Q: What is the target?

A: It is a YkoP-like domain-containing protein from Chloroflexota, possibly just one domain of it. The binder is a 63-residue minibinder. All structures and binding changes here are computed predictions, not observations.

Q: Here are the sequences.

Target: MAPLLVAIIRALLPVINRVHATALGVKPLGKDSIICVEVKRHKGRPVKLEDGCEVKPGDPVIKLHFNNAWISEKRGSRSESGRRVFPRGFISYLKEGLQLLAREVADGKYGSIVAVYGWTAFQTQASRLGFQVVDLPNTLRIKLARLHITALMRSQSIPWLKRYTGSGKSVEVKAVWLSRGEFLRIHGSPS

Starting binder: DESDFSNFRISVYVLYDKEDGVYFVIFFIYDPDSGEYATLVFEFDGDDLDKVKAFVRVVLKLR

This is the structural model for those sequences.
Amino acid sequence: MAPLLVAIIRALLPVINRVHATALGVKPLGKDSIICVEVKRHKGRPVKLEDGCEVKPGDPVIKLHFNNAWISEKRGSRSESGRRVFPRGFISYLKEGLQLLAREVADGKYGSIVAVYGWTAFQTQASRLGFQVVDLPNTLRIKLARLHITALMRSQSIPWLKRYTGSGKSVEVKAVWLSRGEFLRIHGSPS
Amino acid sequence: DESDFSNFRISVYVLYDKEDGVYFVIFFIYDPDSGEYATLVFEFDGDDLDKVKAFVRVVLKLR
């Protein structure tokens, strides 16, 4: 990607993302979390999960988003110290965020949500965290999501992210799901 | 110096997808010098046309 194009995306994206997130009610999960949360109603086809849970259109769900501002801040703070730009902490940060979310769900903060999901190129990591990977249909919506994620990942020039996009290739995106019950079982802390 | 940036083309499109019931606000960013482009896509619920209009209004002020 041309350096000037990268510079323009990096200048515009934080501002536009903030406006978009505010409009949708996407909120950081906490003060220092890699995860943002969007409470919404499920749209599209019913999703049947391996534990027997079925997520139907209209059911309340939580959609997980990466906290791009947080990622940018952590990337900058590591560049001066040399080696690592976010390689070893990725799963740990995800686990911390999911554990905090599980506590908030159990405490009733998000009402009667039936499932937690996200769209991601990191399906292997999500699977290690207990999520069920579900193929996405090849619709216009998903094609556009691939374009957006590809542009985002290429514009950030983060070495560990490039392993998932390849040189100039479009990003493979999957849905990752957990029912409320399985989410709380896996990420809920005994306390 | 300002003329260097005037060559960039940023187009904003609004599309409605009946199949999934969503609006898209699409940014198409084109660099004519390199021939490269990027596509950024912002999705809104199909029930939220007012939010789409407000978002576009704010975004157009950034140009």

Where is the site?

A: It spans a largely hydrophobic helical stretch of the target, from L4 to L24, and another around R141, L144 and H148, with basic K40, K43 and R45 alongside. The starting binder is the reference until a variant improves on it.

Q: Which way does binding move with the binder mutations D17M and F42I?

A: It is predicted to deteriorate sharply. Binder F42 lies against target I16, N17, H20 and H148, while D17 grazes target L140 and R141. The variant has no reliable placement. Isoleucine may fill the ring's space poorly, but either mutation could be responsible.

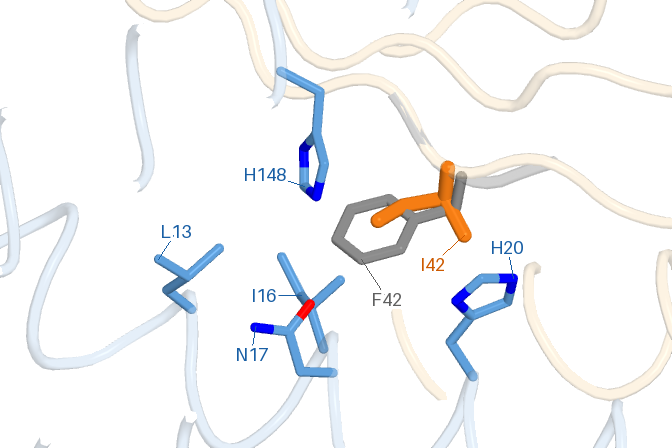
F42I with target L13, I16, N17, H20 and H148; close-ups show old side chains gray, new ones orange and target residues blue. Here and below, any dashes link polar atoms that lie close in one sampled model; the text follows the consensus of the predictions, so the two can differ.

Q: How does G46N with F55I compare with the reference?

A: Predicted binding is worse. In the binder's helix, F55 covers target I16, V19 and H20; the smaller isoleucine misses H20, a possible cause. Loop position 46 also loses its faint touch on target K43, and contacts shift elsewhere.

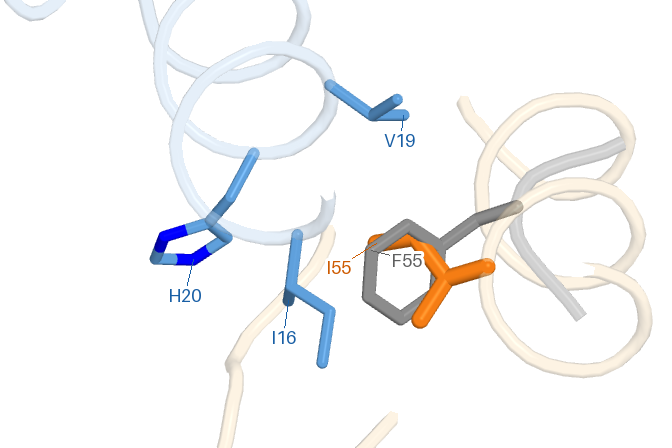
F55I with target I16, V19 and H20, the old binder overlaid on the new pose.

Q: Do E36Q and F44A compromise recognition?

A: Yes, severely, in the prediction. Binder E36 rests on target M1 and A2, hydrogen-bonding to A2's backbone, and F44 meets target H20. No dependable pose remains. Deleting a ring seems more disruptive than swapping acid for amide, but the effects aren't separated.

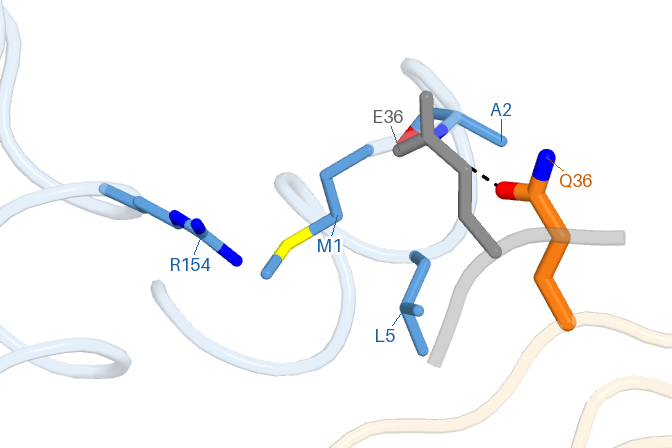
E36Q with target M1, A2, L5 and R154.

Q: Is binding preserved with F5W?

A: Yes, modelled binding is essentially preserved. Binder loop residue F5 has no lasting target contact. Tryptophan reaches target I8, apparently to little benefit, and isn't kept.

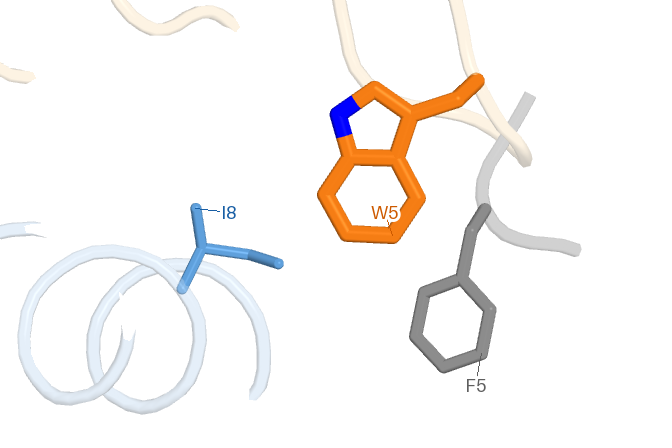
F5W with target I8, the old binder overlaid on the new pose.

Q: Could D20W weaken the interaction?

A: Yes, it is expected to weaken it greatly. Binder D20 sits in a loop against target R141, and with tryptophan the complex has no convincing arrangement. A bulky, uncharged ring probably suits this basic patch poorly.

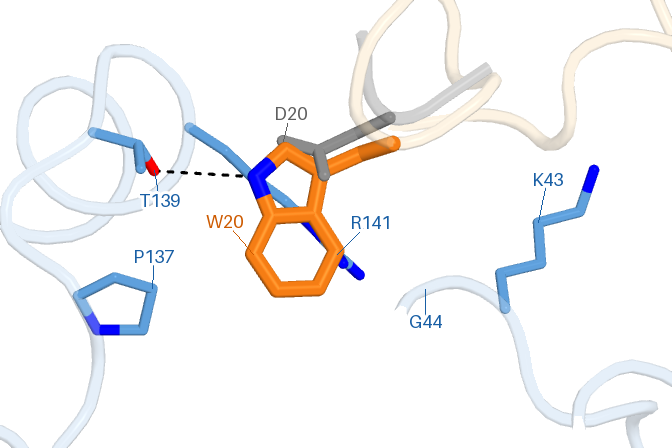
D20W with target K43, G44, P137, T139 and R141.

Q: Do F24Q and F42Y strengthen or weaken the complex?

A: Neither, by the prediction. In the binder's second strand, F24 touches target R141 and L144; glutamine loses L144 but hydrogen-bonds to R141's backbone. Y42 keeps the ring's contacts and adds a hydrogen bond to target N17. Elsewhere, salt bridges form while some packing goes, so gains and losses may cancel. Neither mutation is kept.

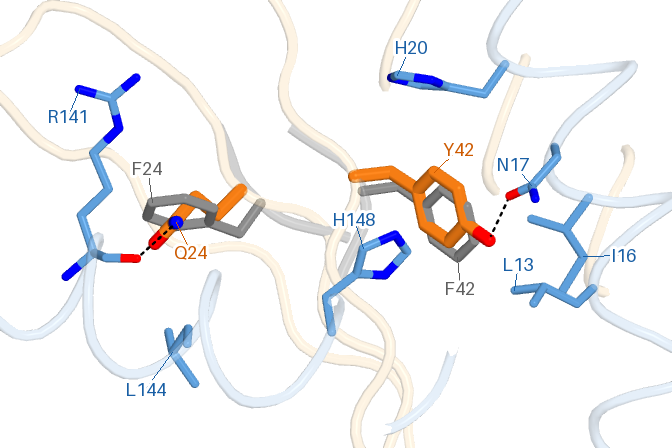
F42Y and F24Q with target L13, I16, N17, H20, R141, L144 and H148.

Q: Which way does binding go with E43D and V58S?

A: Steeply down, as modelled. Binder E43 forms a salt bridge with target R141 and a backbone hydrogen bond to target H20, while V58 leans on target V19. The variant can't be placed with confidence. Aspartate may be too short, serine too polar, or both.

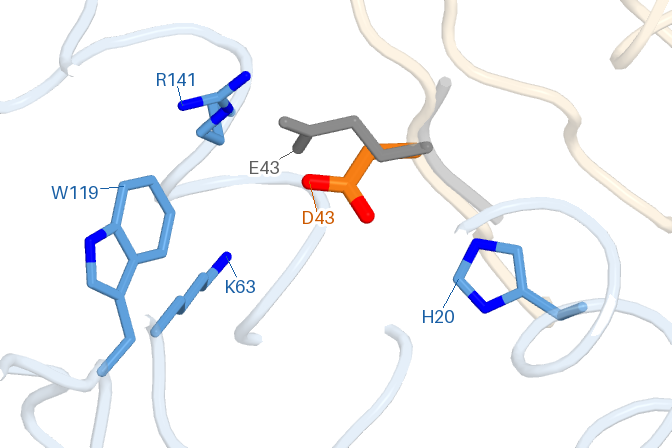
E43D with target H20, K63, W119 and R141.

Q: How does D20F compare with the reference?

A: It is predicted to bind far worse. As with tryptophan, no trustworthy pose emerges once a ring replaces the aspartate beside target R141. Added bulk and lost charge are both plausible causes.

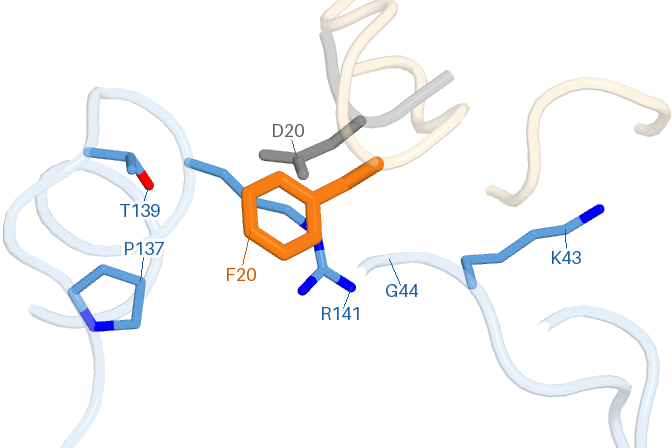
D20F with target K43, G44, P137, T139 and R141.

Q: Does L62F compromise recognition?

A: No, predicted recognition is about the same. At the end of the binder's helix, L62 touches target V15, and phenylalanine adds I16. Either hydrophobic side chain seems adequate, and leucine stays.

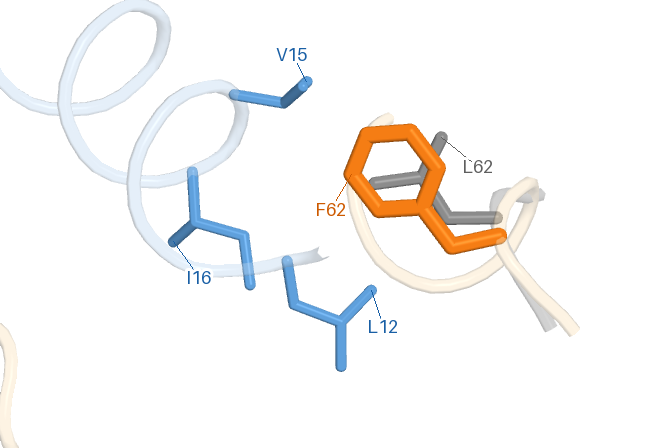
L62F with target L12, V15 and I16.

Q: Is binding preserved with E2T and L15I?

A: Preserved and improved, the prediction says, so this becomes the reference. Binder position 2 has no stable target contact either way. In the first strand, I15 brushes target L140 and L144, where leucine makes no lasting contact, and binder A38 gains target I9. Isoleucine's preference for strands might help, but these small changes don't explain the gain or assign it to one mutation.

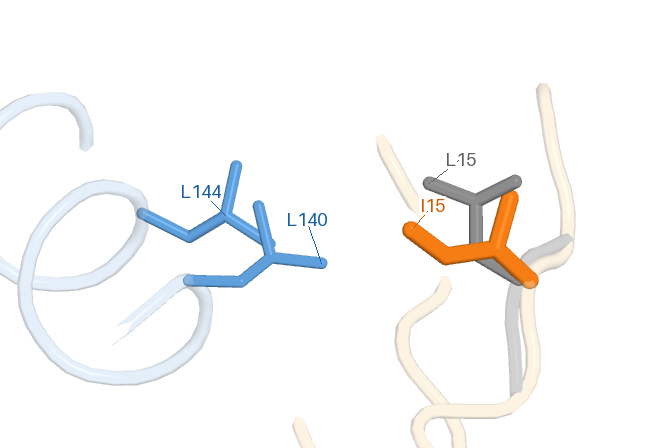
L15I with target L140 and L144.

Q: Could F24L weaken the interaction?

A: Unlikely; it is predicted to strengthen it, and becomes the reference, keeping E2T and L15I. Leucine retains target R141 but gives up L144. Binder E19 now forms a salt bridge with target R45, and binder D20 forms one with R141 and meets target G44. A smaller side chain may let that acidic loop settle; the same bridges appear in the F24Q variant.

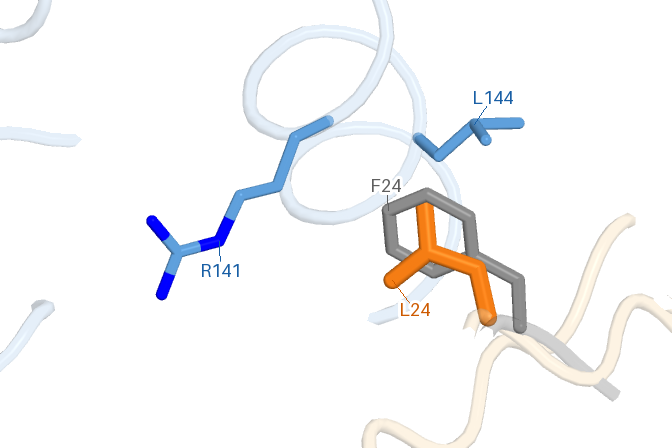
F24L with target R141 and L144.

Q: Do F42Y and D48Q strengthen or weaken the complex?

A: They weaken the modelled complex. Binder Y42 hydrogen-bonds to target N17 but loses target L13, which F42 touches in this reference. Loop residue Q48 just grazes target L24. Binder F27 loses target I16, and the E19 bridge to target R45 disappears.

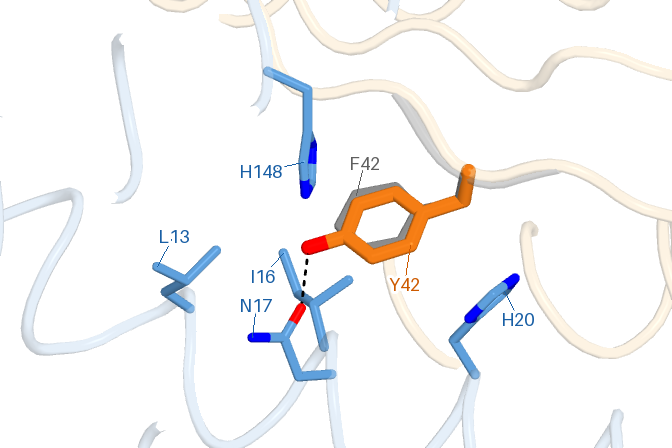
F42Y with target L13, I16, N17, H20 and H148.

Q: Which way does binding move with F42Y and V52A?

A: Predicted binding deteriorates greatly. Tyrosine again trades target L13 for the N17 bond, and binder F27 loses target I16. Position 52 has no regular target contact, yet neighboring binder K51 loses its hydrogen bond to the backbone of target A23. Alanine may support the binder's helix less well.

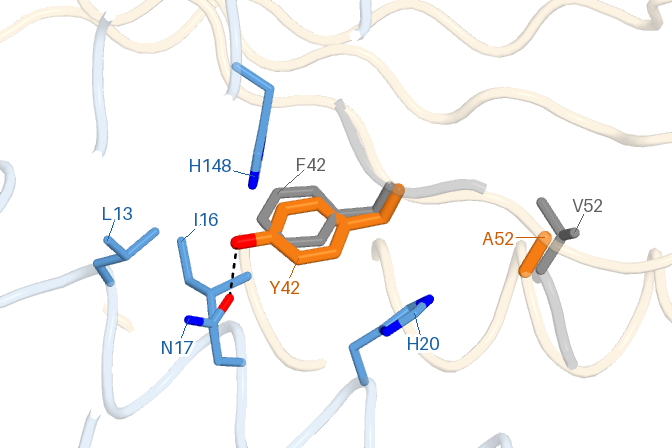
F42Y and V52A with target L13, I16, N17, H20 and H148.

Q: How does F42Y alone compare with the reference?

A: It is expected to bind worse. The bond to target N17 apparently can't repay the lost packing of position 42 on target L13 and binder F27 on target I16. The neutral result with F24Q comes from a different background, where that mutation may compensate. The steeper fall with V52A suggests alanine adds its own cost.

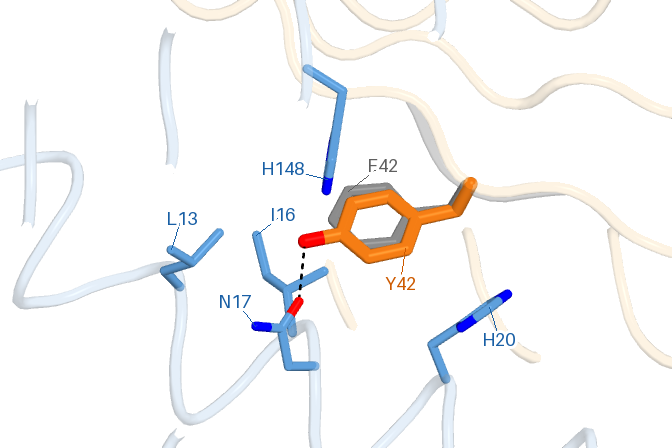
F42Y with target L13, I16, N17, H20 and H148.

Q: Do D17G and I26F compromise recognition?

A: Yes, predicted recognition suffers heavily. Binder D17 only skims target R141, while I26 sits against target L144. No credible pose is left. Glycine could loosen the first strand, or phenylalanine could crowd L144.

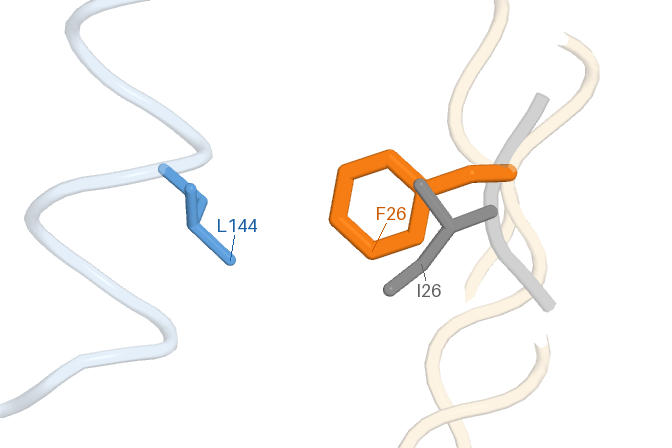
I26F with target L144.

Q: Is binding preserved with D48Q alone?

A: Yes, essentially, as computed. Binder D48 has no persistent contact, and glutamine only brushes target L24. That points to tyrosine as the liability in their pairing. D48Q isn't kept.

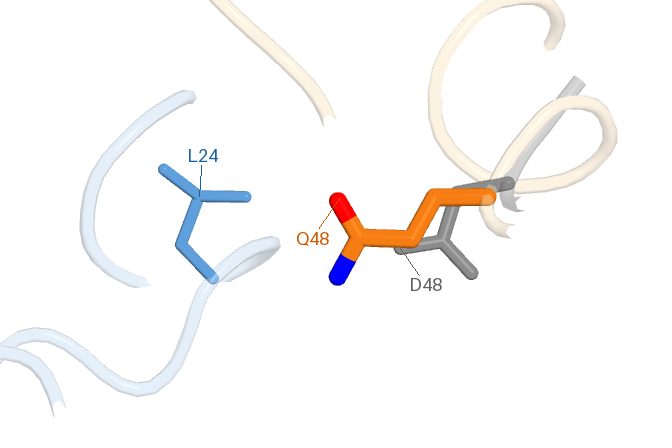
D48Q with target L24.

Q: Could D20N with F44M weaken the interaction?

A: Yes, the prediction is that they weaken it. Binder N20 replaces the salt bridge to target R141 with a hydrogen bond and loses target G44. Binder M44 touches target A23 instead of the ring's H20 and L24. Binder D45 also comes near the like-charged target E38. Lost charge and lost packing could each contribute.

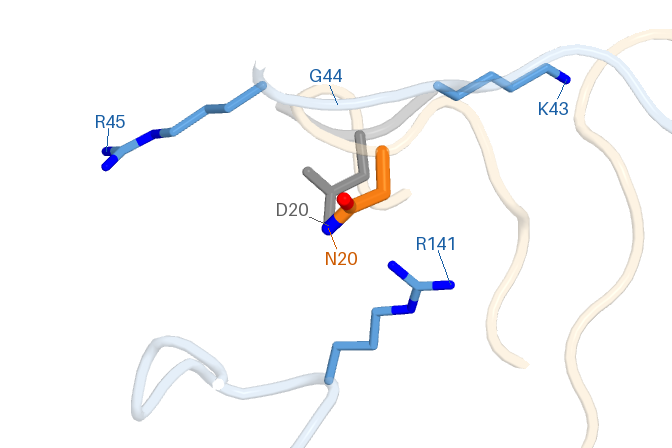
D20N with target K43, G44, R45 and R141.

Q: Does E43V strengthen or weaken the complex?

A: It greatly weakens the predicted complex. Valine keeps the backbone hydrogen bond to target H20 but loses glutamate's salt bridges to target K40 and R141. The binder's E19 bridge to target R45 goes too. With the backbone bond intact, the acidic side chain seems to be what matters.

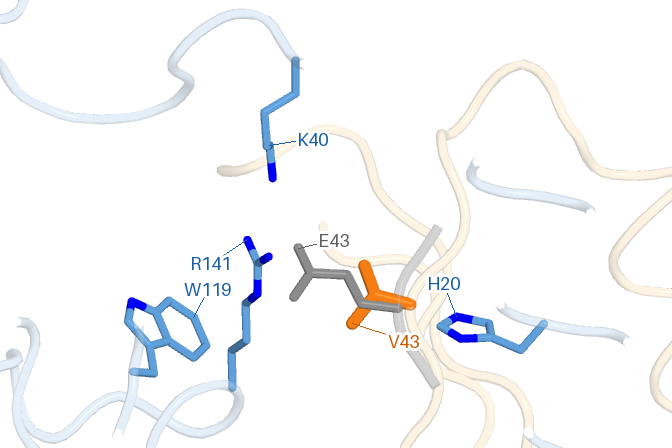
E43V with target H20, K40, W119 and R141.

Q: Which design is best overall?

A: The one carrying E2T, L15I and F24L. It is predicted to bind far better than the start, with a confidently modelled interface.

Its sequence: DTSDFSNFRISVYVIYDKEDGVYLVIFFIYDPDSGEYATLVFEFDGDDLDKVKAFVRVVLKLR

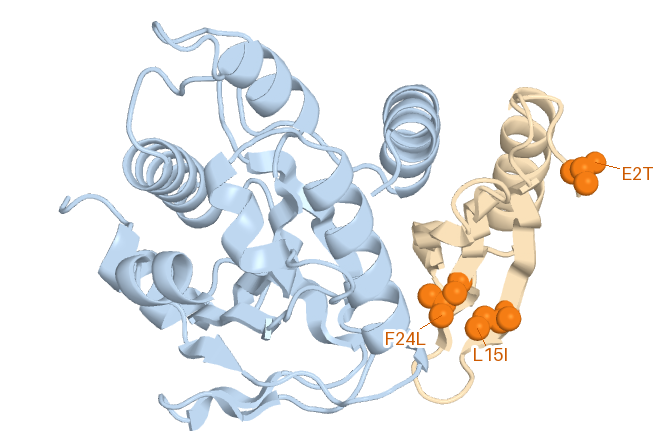
The final complex, target pale blue and binder pale orange, with side chains that differ from the start as orange spheres.

Q: What does this target want from a binder?

A: The predictions favor hydrophobic packing along the target's helices, flanked by acids facing its basic patch. The binder's third strand is central: V41 and E43 make backbone hydrogen bonds to target H148 and H20, phenylalanine beats tyrosine at 42, and glutamate at 43 reaches target K40 and R141. Binder E19, D20 and D45 pair with target R45, R141 and K43, and leucine beats phenylalanine at binder position 24.

Binder I26, F44, V52, F55 and V58 look worth keeping, and T2 and I15 worth adopting, though that evidence comes only from paired mutations. The predictions argue against aromatic rings at binder position 20, a hydroxyl on the ring at 42, and valine in place of the acid at 43. Extra contacts at 5, 48 and 62 bring no clear predicted gain.